# Side-chain changes in an antibody Fv against Caulobacter FliS

This site on the Caulobacter flagellar protein FliS posed a mixed chemical problem: its helices presented aromatic and aliphatic side chains among charged and polar ones. An antibody Fv had to cover the nonpolar surface while leaving the polar groups either a partner or access to water. All structures and binding outcomes here were computed, and none was checked by experiment.

Target sequence: MTTTNQALSAYAASSRLTANPRDVLASVHEELYRAIASAKFAHEQGRLDQMCRHAMRATQILTALSTTLDFSAAGKDGATLRKFYQYVLDGLLRASRSKDVSSVYQIVLDLLRPFCKELRSEK

Starting Fv: VH: QVQLVQSGAEVKKPGASVKVSCKASGYDFDFFEINWVRQAPRQGLEWMGMILPLLNIIRYAQKFKDRVTMTRDTSTSTVYMELSSLRSEDTAVYYCARFFRESSGAALGYWGQGTLVTVSS VL: DIVMTQTPLSLSVTPGQPASISCRSSESLVDGYGTTYLYWYLHKPGQPPQLLIYLVSNRASGVPDRFSGSGSGTDFTLKISRVEAEDVGVYYCMQSVGDPSTFGGGTKVEIK

In silico complex, binder last:
Amino acid sequence: MTTTNQALSAYAASSRLTANPRDVLASVHEELYRAIASAKFAHEQGRLDQMCRHAMRATQILTALSTTLDFSAAGKDGATLRKFYQYVLDGLLRASRSKDVSSVYQIVLDLLRPFCKELRSEK
Amino acid sequence: QVQLVQSGAEVKKPGASVKVSCKASGYDFDFFEINWVRQAPRQGLEWMGMILPLLNIIRYAQKFKDRVTMTRDTSTSTVYMELSSLRSEDTAVYYCARFFRESSGAALGYWGQGTLVTVSS
Amino acid sequence: DIVMTQTPLSLSVTPGQPASISCRSSESLVDGYGTTYLYWYLHKPGQPPQLLIYLVSNRASGVPDRFSGSGSGTDFTLKISRVEAEDVGVYYCMQSVGDPSTFGGGTKVEIK
Repeated sequence: MTTTNQALSAYAASSRLTANPRDVLASVHEELYRAIASAKFAHEQGRLDQMCRHAMRATQILTALSTTLDFSAAGKDGATLRKFYQYVLDGLLRASRSKDVSSVYQIVLDLLRPFCKELRSEK
Repeated sequence: QVQLVQSGAEVKKPGASVKVSCKASGYDFDFFEINWVRQAPRQGLEWMGMILPLLNIIRYAQKFKDRVTMTRDTSTSTVYMELSSLRSEDTAVYYCARFFRESSGAALGYWGQGTLVTVSS
Repeated sequence: DIVMTQTPLSLSVTPGQPASISCRSSESLVDGYGTTYLYWYLHKPGQPPQLLIYLVSNRASGVPDRFSGSGSGTDFTLKISRVEAEDVGVYYCMQSVGDPSTFGGGTKVEIK
């Protein structure tokens, strides 16, 4: 069983335990953000095996988000959001091969920060 | 190659509204937030709010939330900031900006040229 | 809101001499993941603000190496090793860890 299936199972369980799916999505995006930030930090400390572990976790979370949102999406906003996650994933995968790994990770983090802030903001 | 080009200077009377445009080019318009910052004469920089065109995510500074409206037009890659109920203290240069680096590595924060809005009777 | 306090308010420098600008925040600018969201901008007369330093100590592309940033937590410094005529303007620190993002009050740098 892949870690992607475990992530989907955890998401489903969290949805049944909370009446607020916005909080579930906020927690998932914060975990994604943390994984990428941890990958960046690990690279800056010369801990390349830790960097790879954190980057793999981020990839798994992005894959789970892309799969879940495609099945629940309706209309144009779902398609645009799927393209956005693909854009983020591409940046994440290019980071380890770039001349300045930390800078590429930071660009990906900057793309995600508005979502993290929005999902936790009061209405 | 990233460019933010703003609309021209405006003169307004107290109580009117102003709508400043910011046309973006050279990047994926939907995926990057645009921030609005102003500077009144002899004052510092003041953040007003942001818009991310993707899903129309908008956040306003508390000071402006009742008077500011930010919108976007994806077809023209343009964002707008409208400030209503203008007062003399709203006289300022208004900037749109992308503060964060782009995906090409050494990307820099990008600012529009600024739009002077003068509020006088 | 996170209050950003800059000192000095103005600085008059002989060309070729060093300059140092302090920025202190009312709260830590380190997020829960170890990143410190502190930036420095230069606003020259007649131009839009220009990013100089991002994330405490990283020079933006095209910024001369006489500019350097340092600091941690709540206490940050921008240094200019040799001030030149083109460095005239108002320098701002900014944080983006909190909501809203906030700027310091500015430090005007002039040439004697």

Numbering is sequential along each chain and follows no antibody scheme. Binder residues carry VH or VL, and residues without a prefix belong to FliS.

At the start, the first two VH loops lay against Phe84, Tyr87, Leu111 and Phe115, the third reached Ser103, Ile107 and Asp110, and VL met the region around Tyr33 and Arg113. Each step was made on the running best and compared with it.

## 1. VH S104P / VL V30L

With VH S104P / VL V30L, computed binding went up sharply, and the variant became the running best. VH Ser104 had only grazed Ile107, whereas proline packed against both Val104 and Ile107. VL position 30 made no steady contact before or after, and VH Arg59 lost its packing on Lys117. A nonpolar ring meeting two aliphatic side chains was the likelier source of the gain, although the changes were not tested separately.

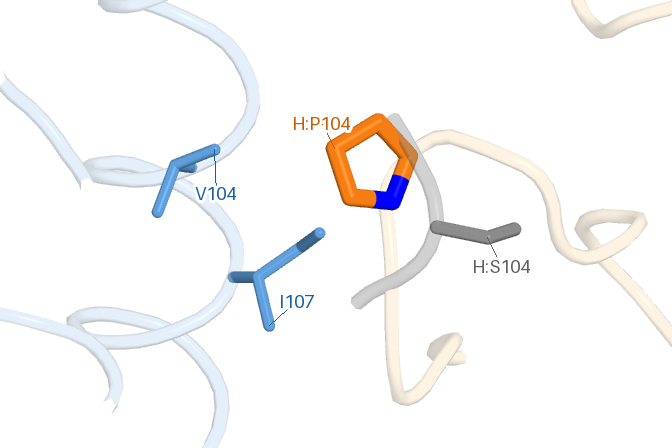
VH S104P beside target Val104 and Ile107, with the old side chain gray, the new one orange and target residues blue. Each close-up shows one of several predicted models, with close polar atoms joined by dashes; the description keeps to bonds found in a majority of the models.

## 2. VH D28W/L55N

VH D28W/L55N was expected to hurt badly. VH Leu55 had rested against Ala7, Asp77, Leu81 and Phe115, and VH Asp28 had brushed Tyr87, but the variant could not be placed reliably. A polar amide may have suited that largely nonpolar patch poorly, though the bulky tryptophan could also have been responsible.

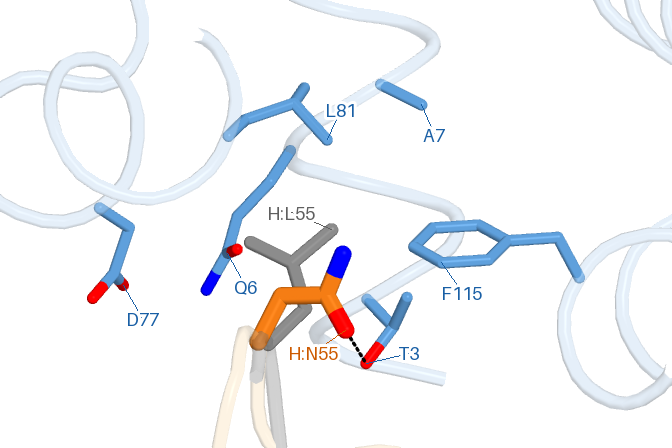
VH L55N with target Ala7, Asp77, Leu81 and Phe115.

## 3. VH N56G/E102R

Computed binding went down steeply for VH N56G/E102R. Glycine gave up the packing of VH Asn56 on Thr3, while arginine, like the glutamate before it, only skimmed Ile107. VL Thr35 gained a hydrogen bond to Gln106, but VL Ser96 lost its bond to Lys117 and VH Leu55 left Ala7. Either a looser loop or the charge reversal could have contributed.

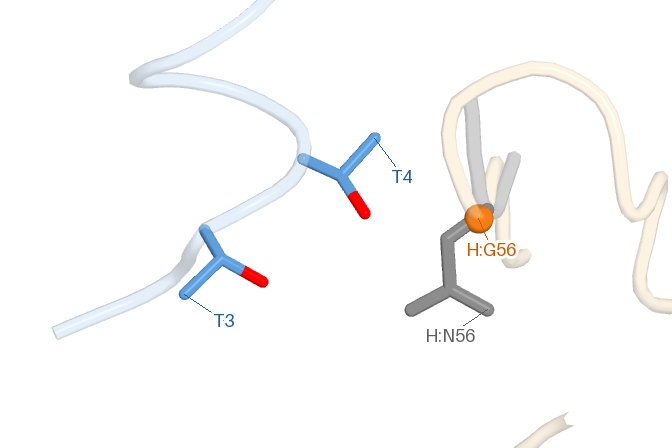
VH N56G near target Thr3 and Thr4.

## 4. VH E102L / VL Y37W

VH E102L / VL Y37W sent computed binding far down. VL Tyr37 had hydrogen-bonded to target Tyr33 and Arg113, whereas VH Glu102 had made only glancing contacts. Tryptophan is larger and lacks the hydroxyl, which suggested a cause, but no trustworthy pose emerged to support it.

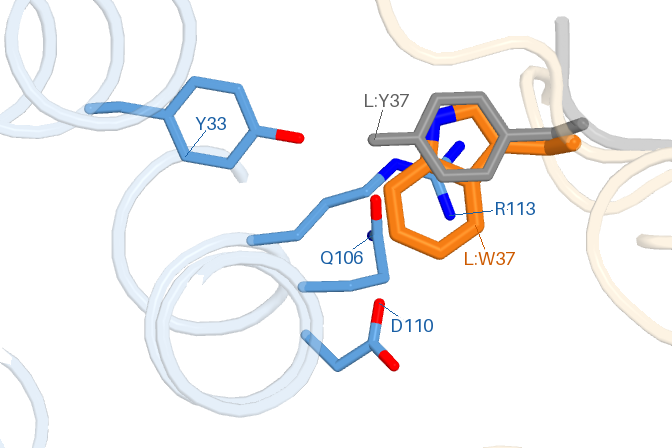
VL Y37W with target Tyr33, Gln106, Asp110 and Arg113.

## 5. VH L52W/L55Y

The pair VH L52W/L55Y was expected to hurt considerably. Tryptophan reached Phe84, Pro114 and Phe115, where leucine had scarcely met Pro114. Tyrosine kept Leu81 and Phe115 and hydrogen-bonded to Tyr85, but lost Ala7 and Asp77, and VH Pro104 came away from Val104. Two large rings may have shifted the fit at a cost that their new contacts did not repay.

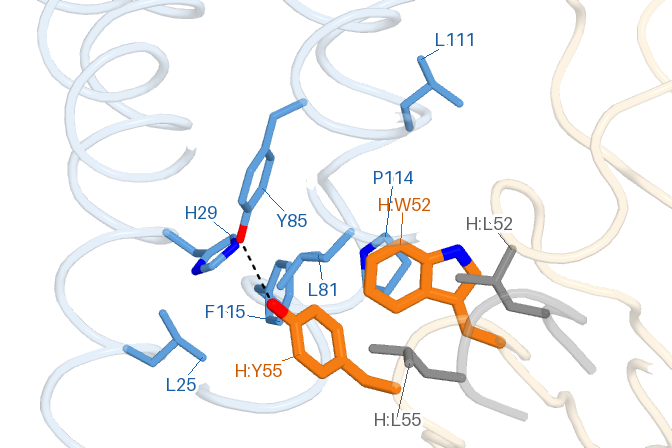
VH L52W/L55Y among target Leu81, Tyr85, Pro114 and Phe115.

## 6. VH P104F

VH P104F left computed binding about level, so proline stayed. Phenylalanine retained Val104 and Ile107 and added Tyr87, Gly91 and Val108, while VH Phe100 lost Asp110 and VH Leu55 lost Ala7. There was apparently room for a larger nonpolar group, with losses elsewhere offsetting the extra packing.

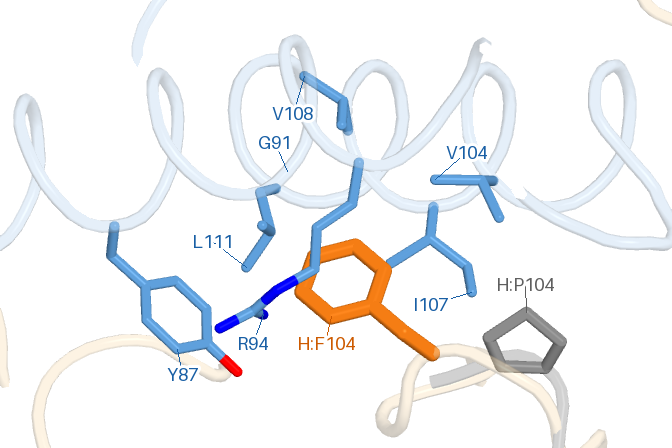
VH P104F with target Tyr87, Gly91, Val104, Ile107 and Val108.

## 7. VH E33L/P104Q

After VH E33L/P104Q, computed binding went down heavily. VH Glu33 had lain at the edge of Pro114, and VH Pro104 had covered Val104 and Ile107; the new contacts were too uncertain to describe. Glutamine was plausibly a poor match for that aliphatic pair, but its effect could not be separated from removing the glutamate.

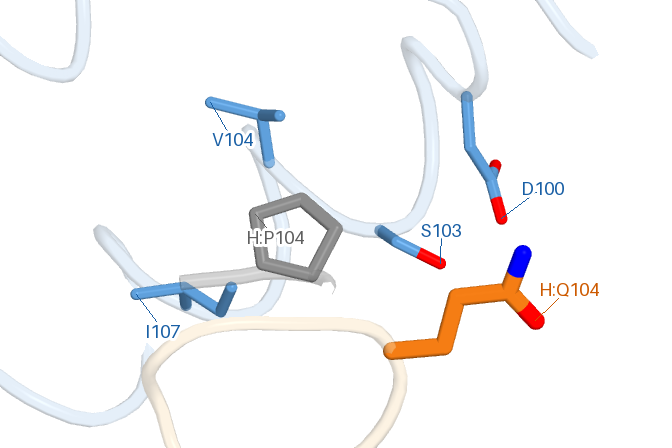
VH P104Q laid onto the earlier design's pose, near target Ser103, Val104 and Ile107.

## 8. VH I58R / VL Y37I

Combining VH I58R / VL Y37I was expected to hurt greatly. VL Ile37 still leaned on Arg113 but could not make tyrosine's hydrogen bonds to target Tyr33 and Arg113, and the VL Ser96 backbone also lost its bond to Arg113. VH position 58 had no stable contact in either form, so the broken polar network was the more visible suspect.

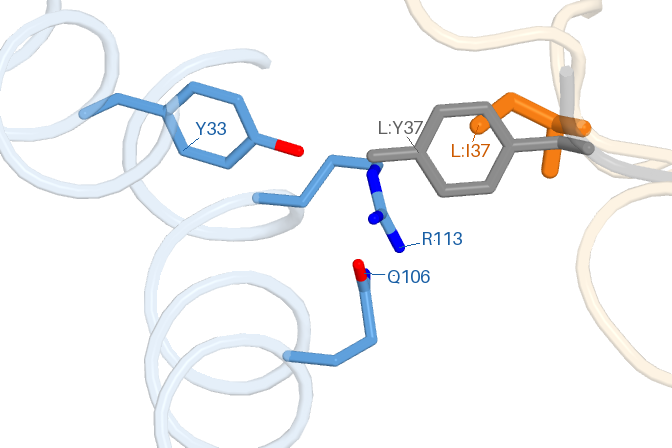
VL Y37I beside target Tyr33, Gln106 and Arg113.

## 9. VL Y37E

On its own, VL Y37E drove computed binding far down. No dependable pose replaced the one in which tyrosine had linked target Tyr33 and Arg113. An acid might look attractive beside arginine, but this single change suggested that charge could not substitute for the ring's reach, packing and hydroxyl.

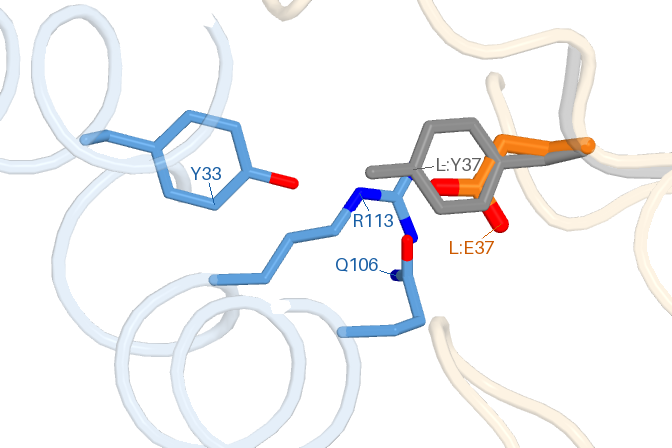
VL Y37E laid onto the earlier design's pose, with target Tyr33, Gln106 and Arg113.

## 10. VH F31Y / VL A60F

A large fall in computed binding followed VH F31Y / VL A60F. VH Phe31 had contacted Lys83, Phe84 and Tyr87, and tyrosine kept only Tyr87. Its neighbours VH Asp30 and VH Phe32 lost Thr80 and Leu111, respectively. The added hydroxyl may have displaced the loop, although VL Phe60, without any lasting target contact, could have acted indirectly.

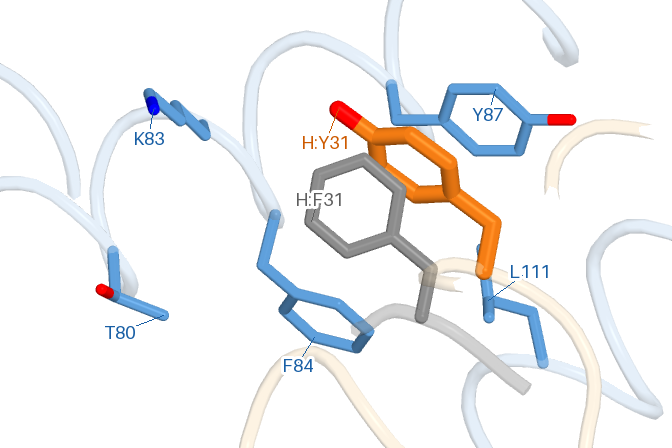
VH F31Y with target Lys83, Phe84 and Tyr87.

## 11. VH R101I

VH R101I was expected neither to help nor to hurt, and was not kept. Arginine's hydrogen bond to Ser103 and packing on Ile107 disappeared, while VH Asp28 gained a hydrogen bond to Tyr87. Either the arginine contacts were worth little or the new bond compensated.

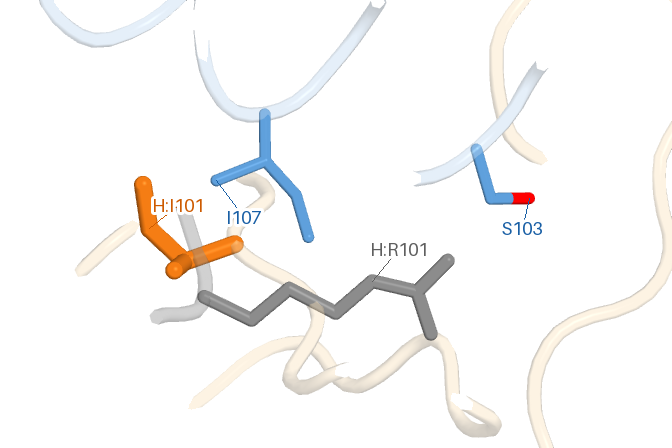
VH R101I near target Ser103 and Ile107.

## 12. VH E102I / VL S96D

Computed binding went down with VH E102I / VL S96D. Isoleucine packed against Ser103, Gln106 and Ile107, and aspartate added salt bridges to Arg113 and Lys117 while preserving the backbone bonds. However, VH Arg101 lost Ile107 and VH Pro104 lost Val104. Those losses, or the cost of stripping water from charged groups, may have outweighed the additions.

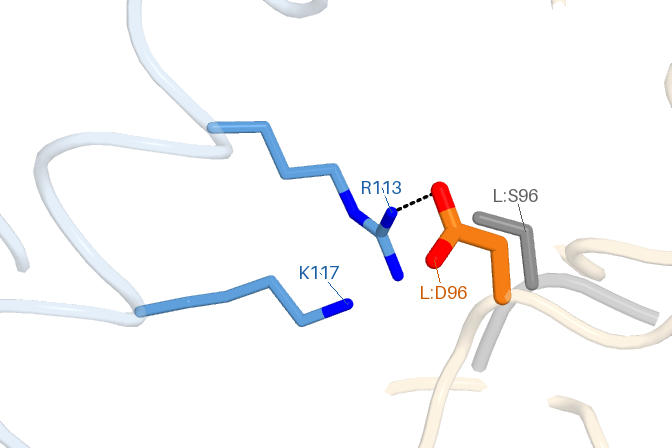
VL S96D with target Arg113 and Lys117.

## 13. VL V97Q

With VL V97Q, computed binding held about steady, and valine was retained. Glutamine hydrogen-bonded to Arg113 through both backbone and side chain, where valine had made only slight contact. Such bonds may merely have replaced bonds to water.

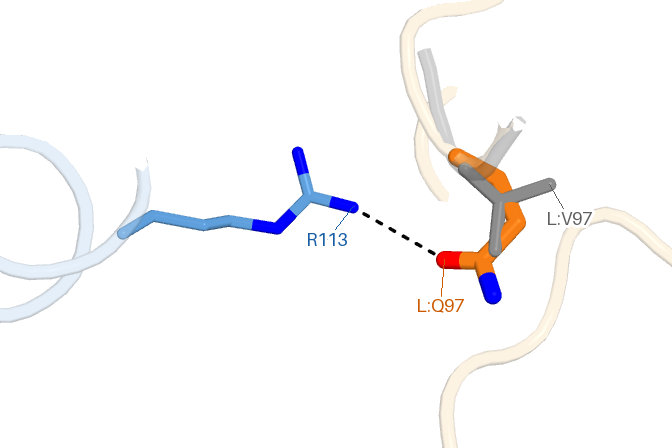
VL V97Q beside target Arg113.

## 14. VL V97G

VL V97G made little difference to computed binding and was not carried forward. Glycine also formed the backbone hydrogen bond to Arg113. With valine, glutamine and glycine faring alike, this side chain appeared to matter little.

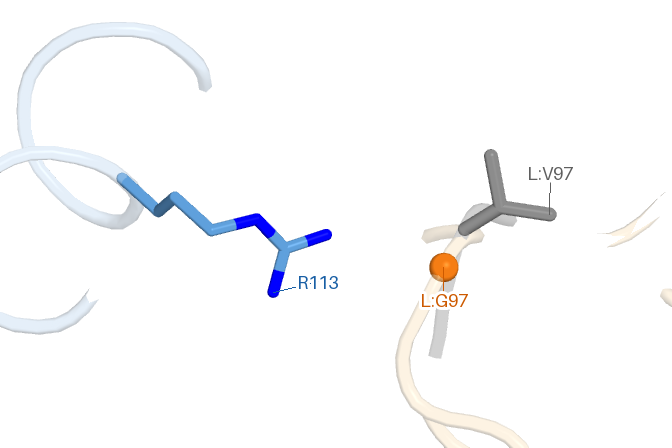
VL V97G beside target Arg113.

## 15. VH L55V / VL Y37W

VH L55V / VL Y37W was expected to hurt. Valine kept Phe115 and gained packing and backbone hydrogen bonds with Thr3, but no longer reached Ala7, Asp77 or Leu81. Tryptophan lay against Arg113 without either of tyrosine's hydrogen bonds. Both positions gave something up, so neither could take the blame alone.

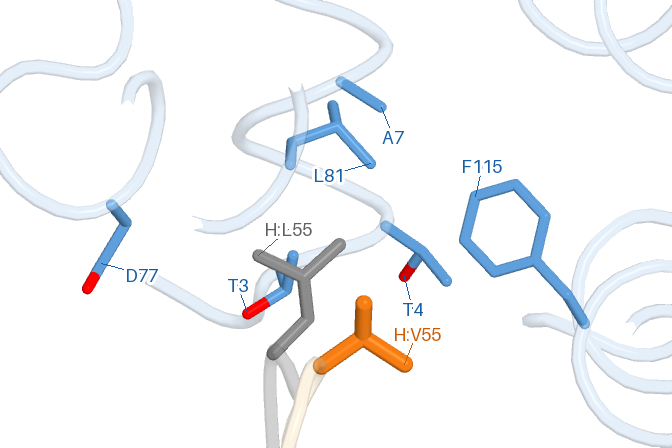
VH L55V with target Thr3, Ala7, Asp77, Leu81 and Phe115.

## 16. VH L52M

Computed binding went up with VH L52M, which joined the running best. Leucine had hardly reached Pro114, whereas methionine packed against Phe84. VH Asp28 gained packing and a hydrogen bond with Tyr87, and VH Asp30 exchanged its Thr80 contact for a salt bridge to Lys83. The flexible, unbranched side chain probably reached Phe84 without crowding, perhaps letting the neighbouring loop settle.

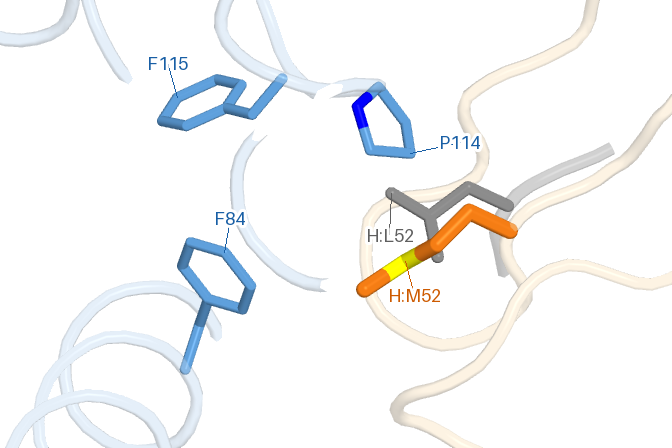
VH L52M among target Phe84, Pro114 and Phe115.

## 17. VH L55G

VH L55G brought computed binding down sharply, so leucine remained. In the running best it had packed against Thr3, Phe84 and Phe115, while glycine offered only backbone hydrogen bonds to Thr3. The links from VH Asp28 to Tyr87 and from VH Asp30 to Lys83 also vanished. Backbone bonding seemed unable to replace nonpolar bulk here.

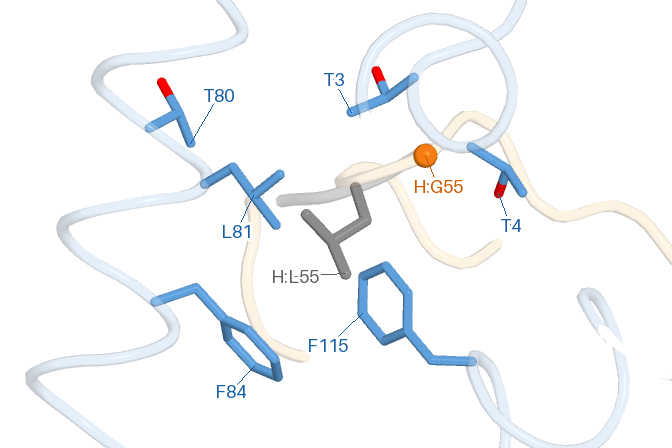
VH L55G with target Thr3, Leu81, Phe84 and Phe115.

## The resulting design and what FliS asked of a binder

The best design overall came from step 16 and carried VH L52M/S104P and VL V30L. Its computed binding was far above that of the start, and its interface was predicted with confidence.

Final Fv: VH: QVQLVQSGAEVKKPGASVKVSCKASGYDFDFFEINWVRQAPRQGLEWMGMIMPLLNIIRYAQKFKDRVTMTRDTSTSTVYMELSSLRSEDTAVYYCARFFRESPGAALGYWGQGTLVTVSS VL: DIVMTQTPLSLSVTPGQPASISCRSSESLLDGYGTTYLYWYLHKPGQPPQLLIYLVSNRASGVPDRFSGSGSGTDFTLKISRVEAEDVGVYYCMQSVGDPSTFGGGTKVEIK

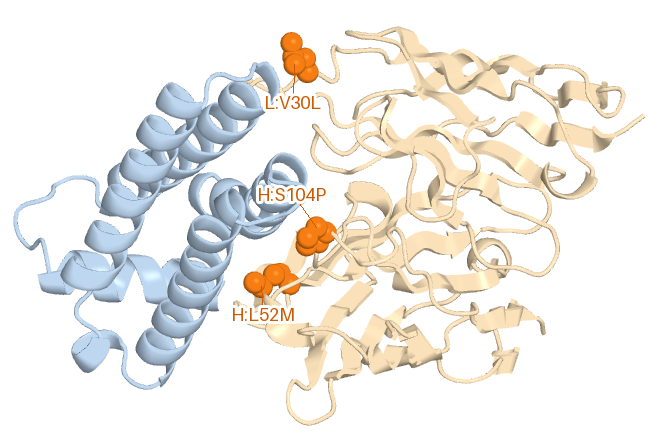
The whole final complex, with FliS pale blue, the Fv pale orange and side chains that differ from the start as orange spheres.

The predictions favored moderately sized nonpolar side chains over Phe84 and Phe115, namely methionine at VH 52 and leucine at VH 55, each supported by a single change. They also favored a nonpolar ring at VH 104 against Val104 and Ile107, where proline and phenylalanine did about equally well. Phenylalanine at VH 31, against Lys83 and Tyr87, looked worth keeping, although it was changed only as part of a pair.

On the polar side, the predictions favored tyrosine at VL 37, hydrogen-bonded to target Tyr33 and packed against Arg113, with the VL Ser96 backbone also holding that arginine. Every variant that replaced this tyrosine lowered computed binding. VL 97 and VH 101 tolerated the substitutions tried.

The clearest changes to avoid were glycine at VH 55 and glutamate at VL 37. Paired changes also argued against large aromatics at both VH 52 and VH 55 and, less directly, against replacing VH Glu102. Extra contacts, even salt bridges, did not reliably raise computed binding, particularly when existing packing was lost along the way.